# Mutating a nanobody against a bacterial cysteine hydrolase

The binder, a nanobody, covers a surface of a bacterial cysteine hydrolase where helices and loops present a mix of charged and nonpolar side chains. All structures are computed, and outcomes reflect predictions about the interface rather than affinity measurements.

Target sequence: MEIEKNSALLVIDIQQEDFLLKGLKVDTLYLIGGLTDVCIHYTAVDAHQHDYHLRVVTDAVAGSSEEAHRYALKAIQYLQRDALITVKDVEDE

Starting nanobody: QVQLVESGGGLVQAGDSLTLSCAASGRTIRDYSMGWFRQHPGKEREFVASIRARGDSTYYADSVKGRFTISRDDVKNMVYLQMNSLKPEDTAVYYCAASELTTPITNTYLYDYWGQGTQVTVSS

Predicted complex (target, then binder):
């Protein structure tokens, strides 16, 4: 089973999980939940620094406010150009 | 900055078709997701359709799905809304919008640039 190619993973603290994920050959992390501007944003930065491809599901995350949500999404997109996806994008894979 | 100007609105009869155009200037829209919204008198702007940057992934409001088609021409820097089988309920001011986020966007607050709007009136 090649779980790294089709894995969807919600990660809270990538620094503690990186050892395990590399052992399983996971290269792509799907991020959902909240808050976009807190947990999601911090996880995205950590995952990027550990060389994961990010997939933030924009209609499956929520920010502490509209402005914070918007800012966090733009910051994540700046970090990795192709990081932002939708639930529809996940379903069509 | 991106400037957006809508055109193609007018008075039509129920069942007719109409094509709205959105001309963008200032910057290429290639890296922007684009959307159409509409506003009925006394109501908030509501989502109609969006299309991703650098691609053809689209999203539609349920009320227009199957009748409206959003498309983009990044060479001409234009966005279109083909509206078929128009109903009196489609009467509204239609706005073109652009977002620096690349995915199709349904929420108004995620769009950075807006046009002035074009009136569409559908009579019975």

Numbering is sequential along each chain, without an antibody scheme. Every mutation is in the binder, and each candidate is compared with the working design, the best so far.

## 1. T102R

T102R in CDR3 is computed to be favorable and enters the working design. Arginine gives up threonine's side-chain hydrogen bond to target Q77 but keeps the backbone bond and packing there. It also reaches target R81 and forms a salt bridge with target D82, gains that plausibly outweigh repulsion from R81. Elsewhere, binder S57 gains a hydrogen bond to target D89.

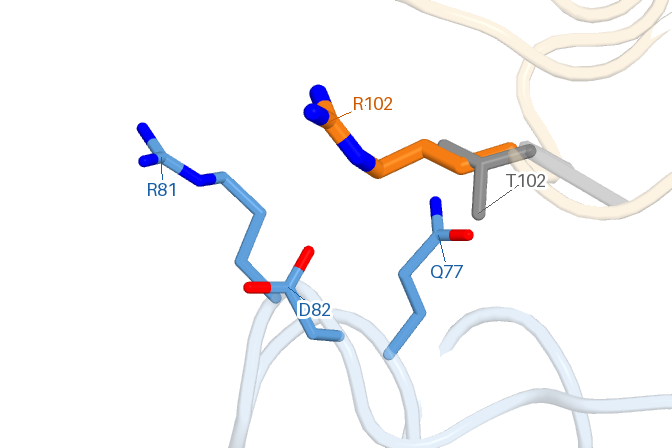
T102R near target Q77, R81 and D82, with the old side chain gray, the new one orange and target residues blue. In every panel, a dashed line is a polar contact in that particular model; some don't hold up in repeat predictions, and the text doesn't count them.

## 2. S57K

Predicted affinity is essentially unchanged by S57K in CDR2, so serine stays. Lysine replaces the hydrogen bond to target D89 with salt bridges to D89 and D92, but brings positive charge near target K88. Binder T58 loses its backbone hydrogen bond to K88, and binder R102 its salt bridge. Gains and losses appear to cancel.

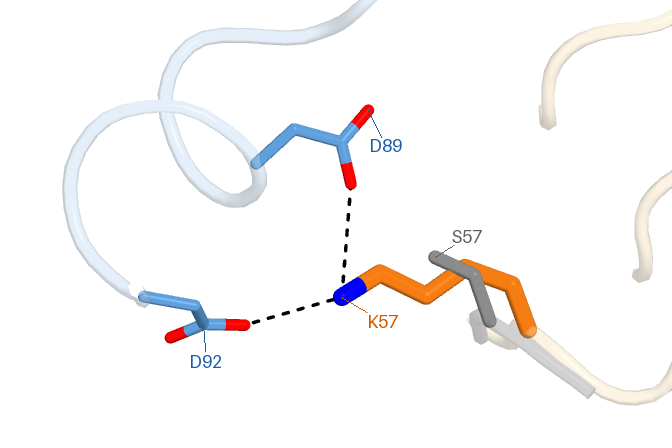
S57K with target D89 and D92.

## 3. R102Y and D112Y

Together, R102Y and D112Y in CDR3 are predicted to be severely damaging and are rejected. No reliable binding arrangement emerges. Tyrosine cannot reproduce the salt bridges from binder R102 to target D82 or from binder D112 to target R70 and K74, although either mutation could be responsible.

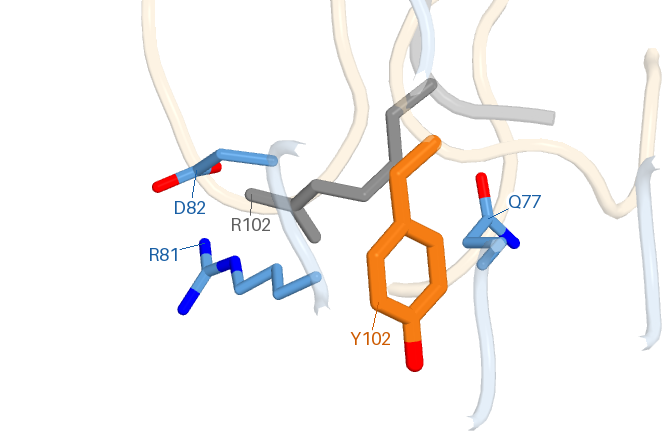
R102Y with target Q77, R81 and D82.

## 4. R52N and Y109N

The candidate with R52N in CDR2 and Y109N in CDR3 is expected to be a weaker binder and is dropped. Position 52 has no persistent contact with either side chain. Binder Y109 lies against target E66 and H69, whereas the smaller asparagine reaches only E66. Lost ring packing is a plausible cause, though binder R102 also loses its salt bridge.

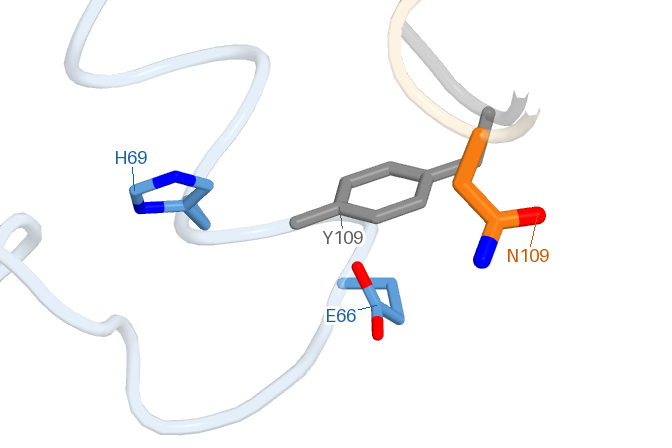
Y109N with target E66 and H69.

## 5. S57R, T58I and L110E

Predicted affinity decreases with S57R and T58I in CDR2 plus L110E in CDR3, and none is kept. Arginine forms salt bridges with target D89 and D92, but sits against the like-charged target K88. Isoleucine loses threonine's backbone bond to K88, and glutamate only grazes target R70, where leucine had packed. Binder L101 also slips off target L84, and binder R102 loses its salt bridge. The new charge pairs apparently fail to compensate.

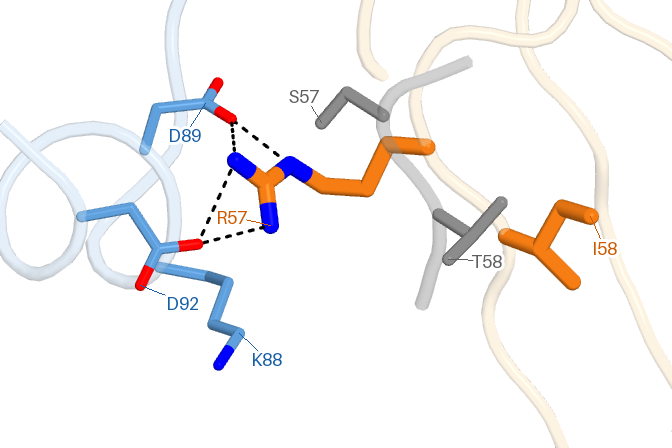
S57R and T58I with target K88, D89 and D92.

## 6. L101Q

L101Q in CDR3 is computed to be strongly unfavorable, so leucine remains. Leucine nestles among target L73, K74 and L84, whereas the glutamine variant cannot be placed with confidence. This lone mutation suggests that the patch, formed by leucines and probably the hydrocarbon stem of the lysine, needs a nonpolar partner.

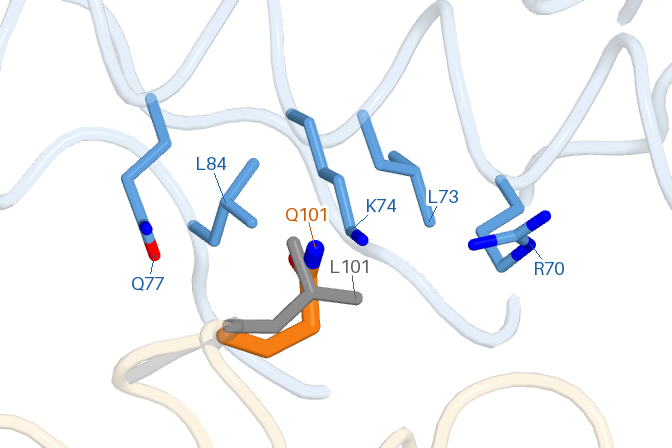
L101Q laid onto the earlier design's pose, with target R70, L73, K74, Q77 and L84.

## 7. T58A and T103V

T58A in CDR2 and T103V in CDR3 are jointly predicted to be advantageous, and both are carried forward. Alanine preserves the backbone hydrogen bond to target K88. Threonine at 103 touches target T58 and L84 in the preceding model, while valine also meets I85 and T86. Replacing a hydroxyl with a methyl may suit this partly nonpolar surface, but its effect is not isolated. Binder Y59 gains a hydrogen bond to target D59. The links from binder S57 to target D89 and binder R102 to target D82 disappear, so neither seems essential.

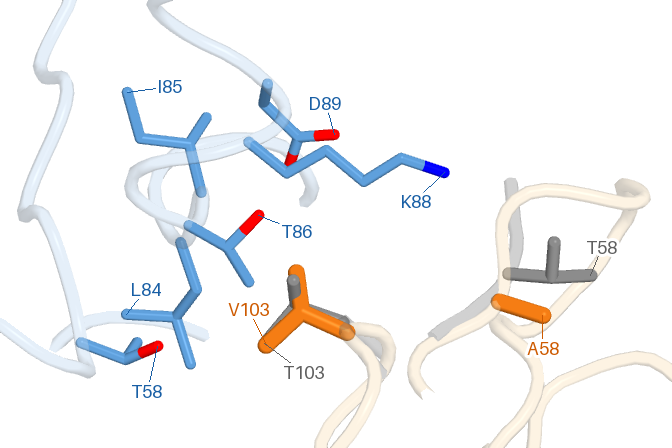
T103V and T58A with target T58, L84, I85, T86, K88 and D89.

## 8. Y59T, R102I and Y109L

Combining Y59T in CDR2 with R102I and Y109L in CDR3 sharply decreases predicted affinity, and the working design stands. Threonine loses tyrosine's hydrogen bonds and packing around target D59, T86 and K88. Isoleucine holds target Q77 but not R81, and leucine touches target E66 but not H69. Each smaller side chain covers less surface, which a new hydrogen bond from binder N107 to target E66 apparently cannot offset.

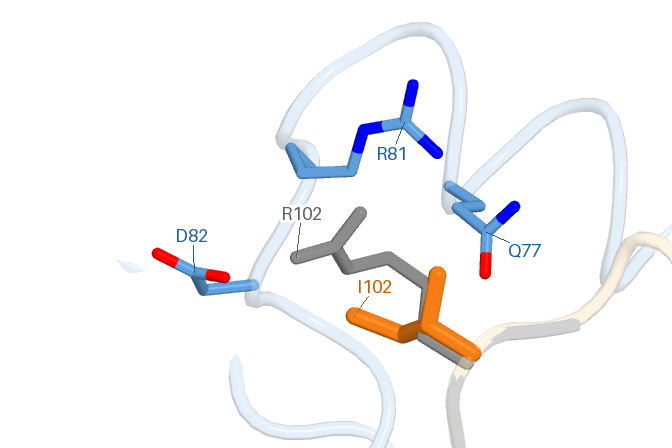
R102I with target Q77, R81 and D82.

## 9. Y109E and L110W

With Y109E and L110W in CDR3, the nanobody is expected to be a much weaker binder, and both are discarded. Glutamate abandons tyrosine's packing and puts negative charge beside target E66, a likely penalty. Tryptophan retains leucine's contacts with target R70 and L73, adds E66 and H69, and hydrogen-bonds to E66. Binder R52 and R102 gain salt bridges, while binder Y59 loses its hold on target K88. Added contacts alone do not ensure a better prediction.

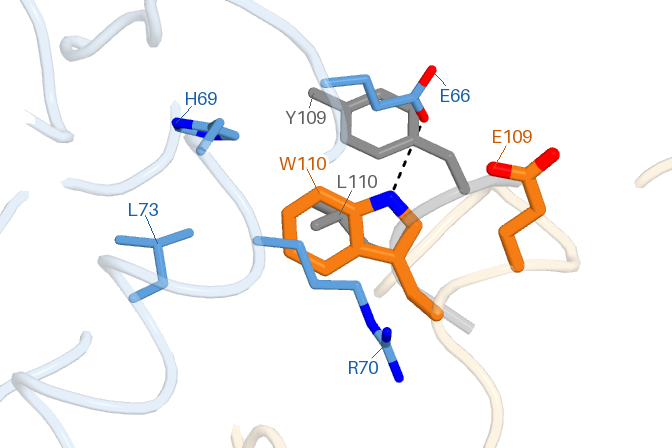
L110W and Y109E with target E66, H69, R70 and L73.

## 10. Y59F and L101A

Y59F in CDR2 with L101A in CDR3 is computed to be highly unfavorable and is not adopted. The complex has no dependable geometry. Phenylalanine lacks the hydroxyl available for bonding near target D59 and T86, and alanine is probably too short to span target L73, K74 and L84. Candidate 6 makes the loss of leucine the stronger suspect.

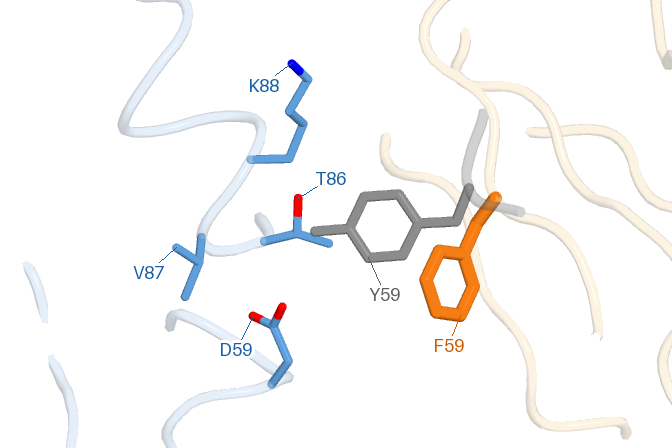
Y59F with target D59, T86, V87 and K88.

## 11. Y59N, L101K and R102S

The set of Y59N in CDR2 and L101K and R102S in CDR3 is predicted to be very damaging and is rejected. Placement on the target is again uncertain. Lysine would put charge into leucine's nonpolar site beside target K74, while asparagine and serine remove bulk that lay against target K88 and R81, respectively. Their effects cannot be separated.

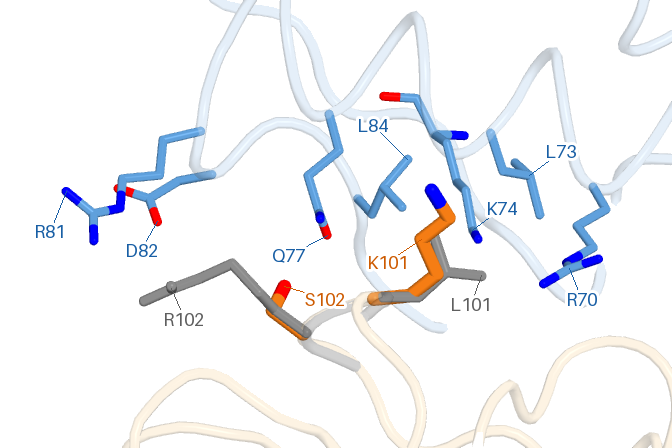
L101K and R102S laid onto the earlier design's pose, with target R70, L73, K74, Q77, R81, D82 and L84.

## 12. S57P and V103I

Predicted affinity decreases steeply with S57P in CDR2 and V103I in CDR3, so neither is retained. Serine only brushes target K88 and D89, and proline makes no lasting contact. Isoleucine keeps target T58, L84 and I85 but loses T86. Binder L101 leaves target L84, and binder Y59 loses hydrogen bonds to target D59 and K88. Proline may distort its loop, or isoleucine may crowd its site.

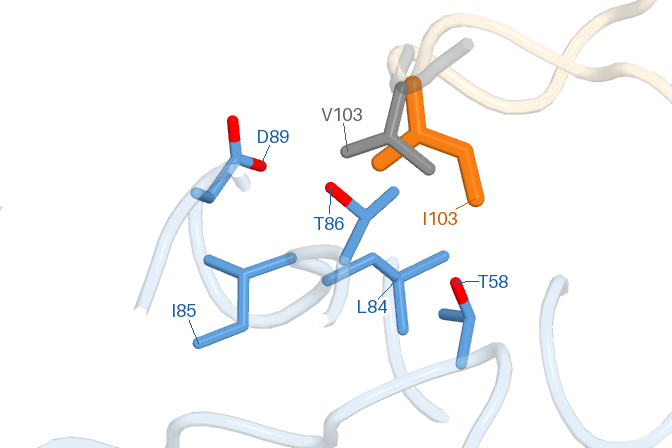
V103I with target T58, L84, I85, T86 and D89.

## 13. R54T and Y109Q

R54T in CDR2 and Y109Q in CDR3 give what is expected to be a weaker binder, leaving the working design unchanged. Threonine removes a positive charge near target R81 without making a contact. Glutamine touches target E66 but misses H69, as asparagine and leucine did, supporting a role for the tyrosine ring. Binder Y59 also loses hydrogen bonds to target D59 and K88.

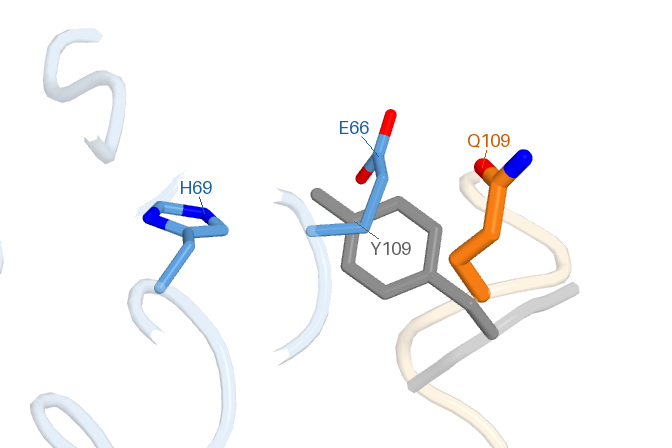
Y109Q with target E66 and H69.

## 14. I105L and T106R

Predicted affinity increases with I105L and T106R in CDR3, and both join the working design. Neither position consistently touches the target before or after, so direct contacts do not explain the gain. Binder R54 no longer lies close to the like-charged target R81, which may help.

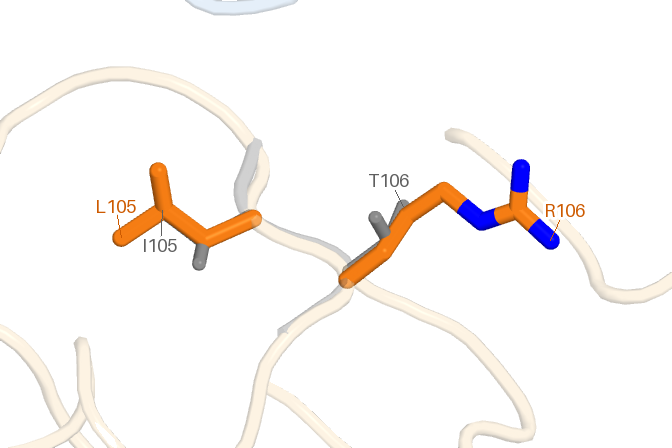
I105L and T106R, with no target residue close enough to be drawn.

## 15. Y59L, N107P and T108P

Y59L in CDR2 with N107P and T108P in CDR3 is computed to be favorable, and all are kept. In the model of the working design, binder Y59 now lacks any steady contact, whereas leucine rests against target K88. Positions 107 and 108 make no stable contacts before or after, but prolines may stiffen the loop. Binder L110 regains packing against target L73. No single mutation can be credited.

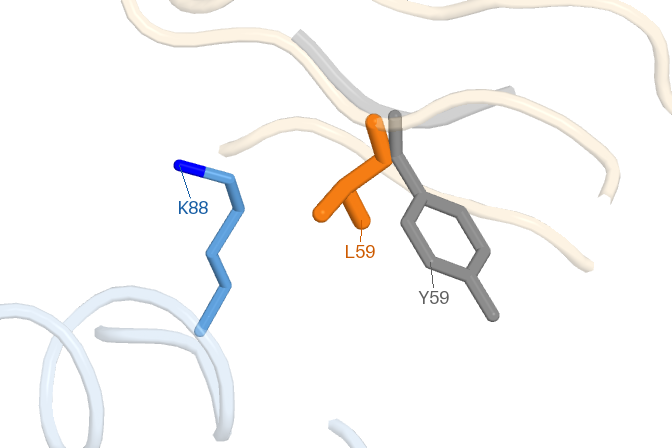
Y59L with target K88.

## 16. L110Y and D112S

L110Y and D112S in CDR3 are together predicted to be severely damaging and are discarded. Tyrosine keeps target L73 and gains packing and a hydrogen bond at H69, but loses leucine's contact with R70. Serine offers a hydrogen bond to target R70 in place of aspartate's salt bridges to R70 and K74. Leaving this basic patch without its acidic partner plausibly contributes.

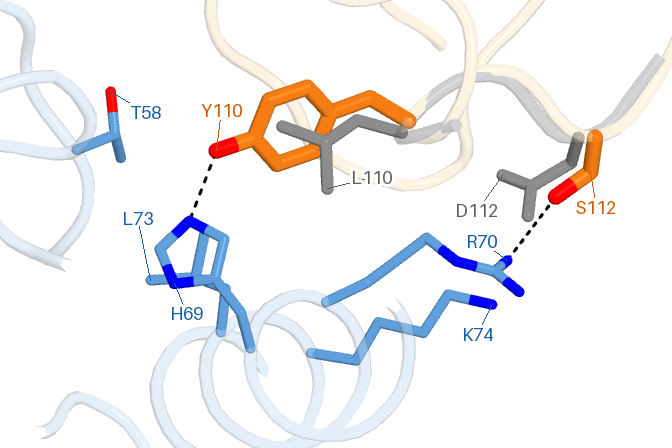
L110Y and D112S with target T58, H69, R70, L73 and K74.

## What the predictions favor

Candidate 15 is the best overall. It carries T58A, Y59L, T102R, T103V, I105L, T106R, N107P and T108P, has a confidently modelled interface, and is expected to be a much stronger binder than the starting nanobody.

Final sequence: QVQLVESGGGLVQAGDSLTLSCAASGRTIRDYSMGWFRQHPGKEREFVASIRARGDSALYADSVKGRFTISRDDVKNMVYLQMNSLKPEDTAVYYCAASELRVPLRPPYLYDYWGQGTQVTVSS

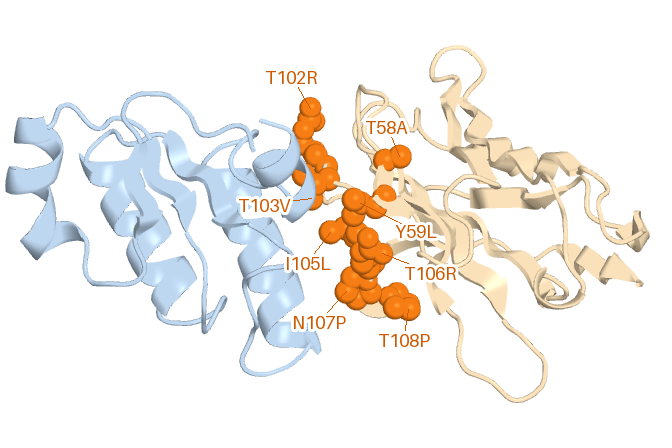
The final complex, with the target pale blue, the binder pale orange and side chains that differ from the start as orange spheres.

The predictions favor an interface carried mainly by CDR3, with a nonpolar center. Binder L101 fits against target L73, K74 and L84, while a compact valine at 103 covers target L84, I85 and T86. Around them, binder E100 and D112 supply acids for target K74 and R70, and positions 100 and 102 make backbone hydrogen bonds to target Q77. A long arginine at 102 reaches target R81. Binder Y109 spans target E66 and H69, binder L110 meets target R70 and L73, and leucine at 59 in CDR2 rests on target K88.

The clearest change to avoid is a polar replacement for binder L101. Combined mutations also argue, less directly, against shrinking that leucine, removing the acid at 112, replacing Y109 or L110, or enlarging V103. Positive charge at binder position 57 forms salt bridges with target D89 and D92 but brings no predicted advantage.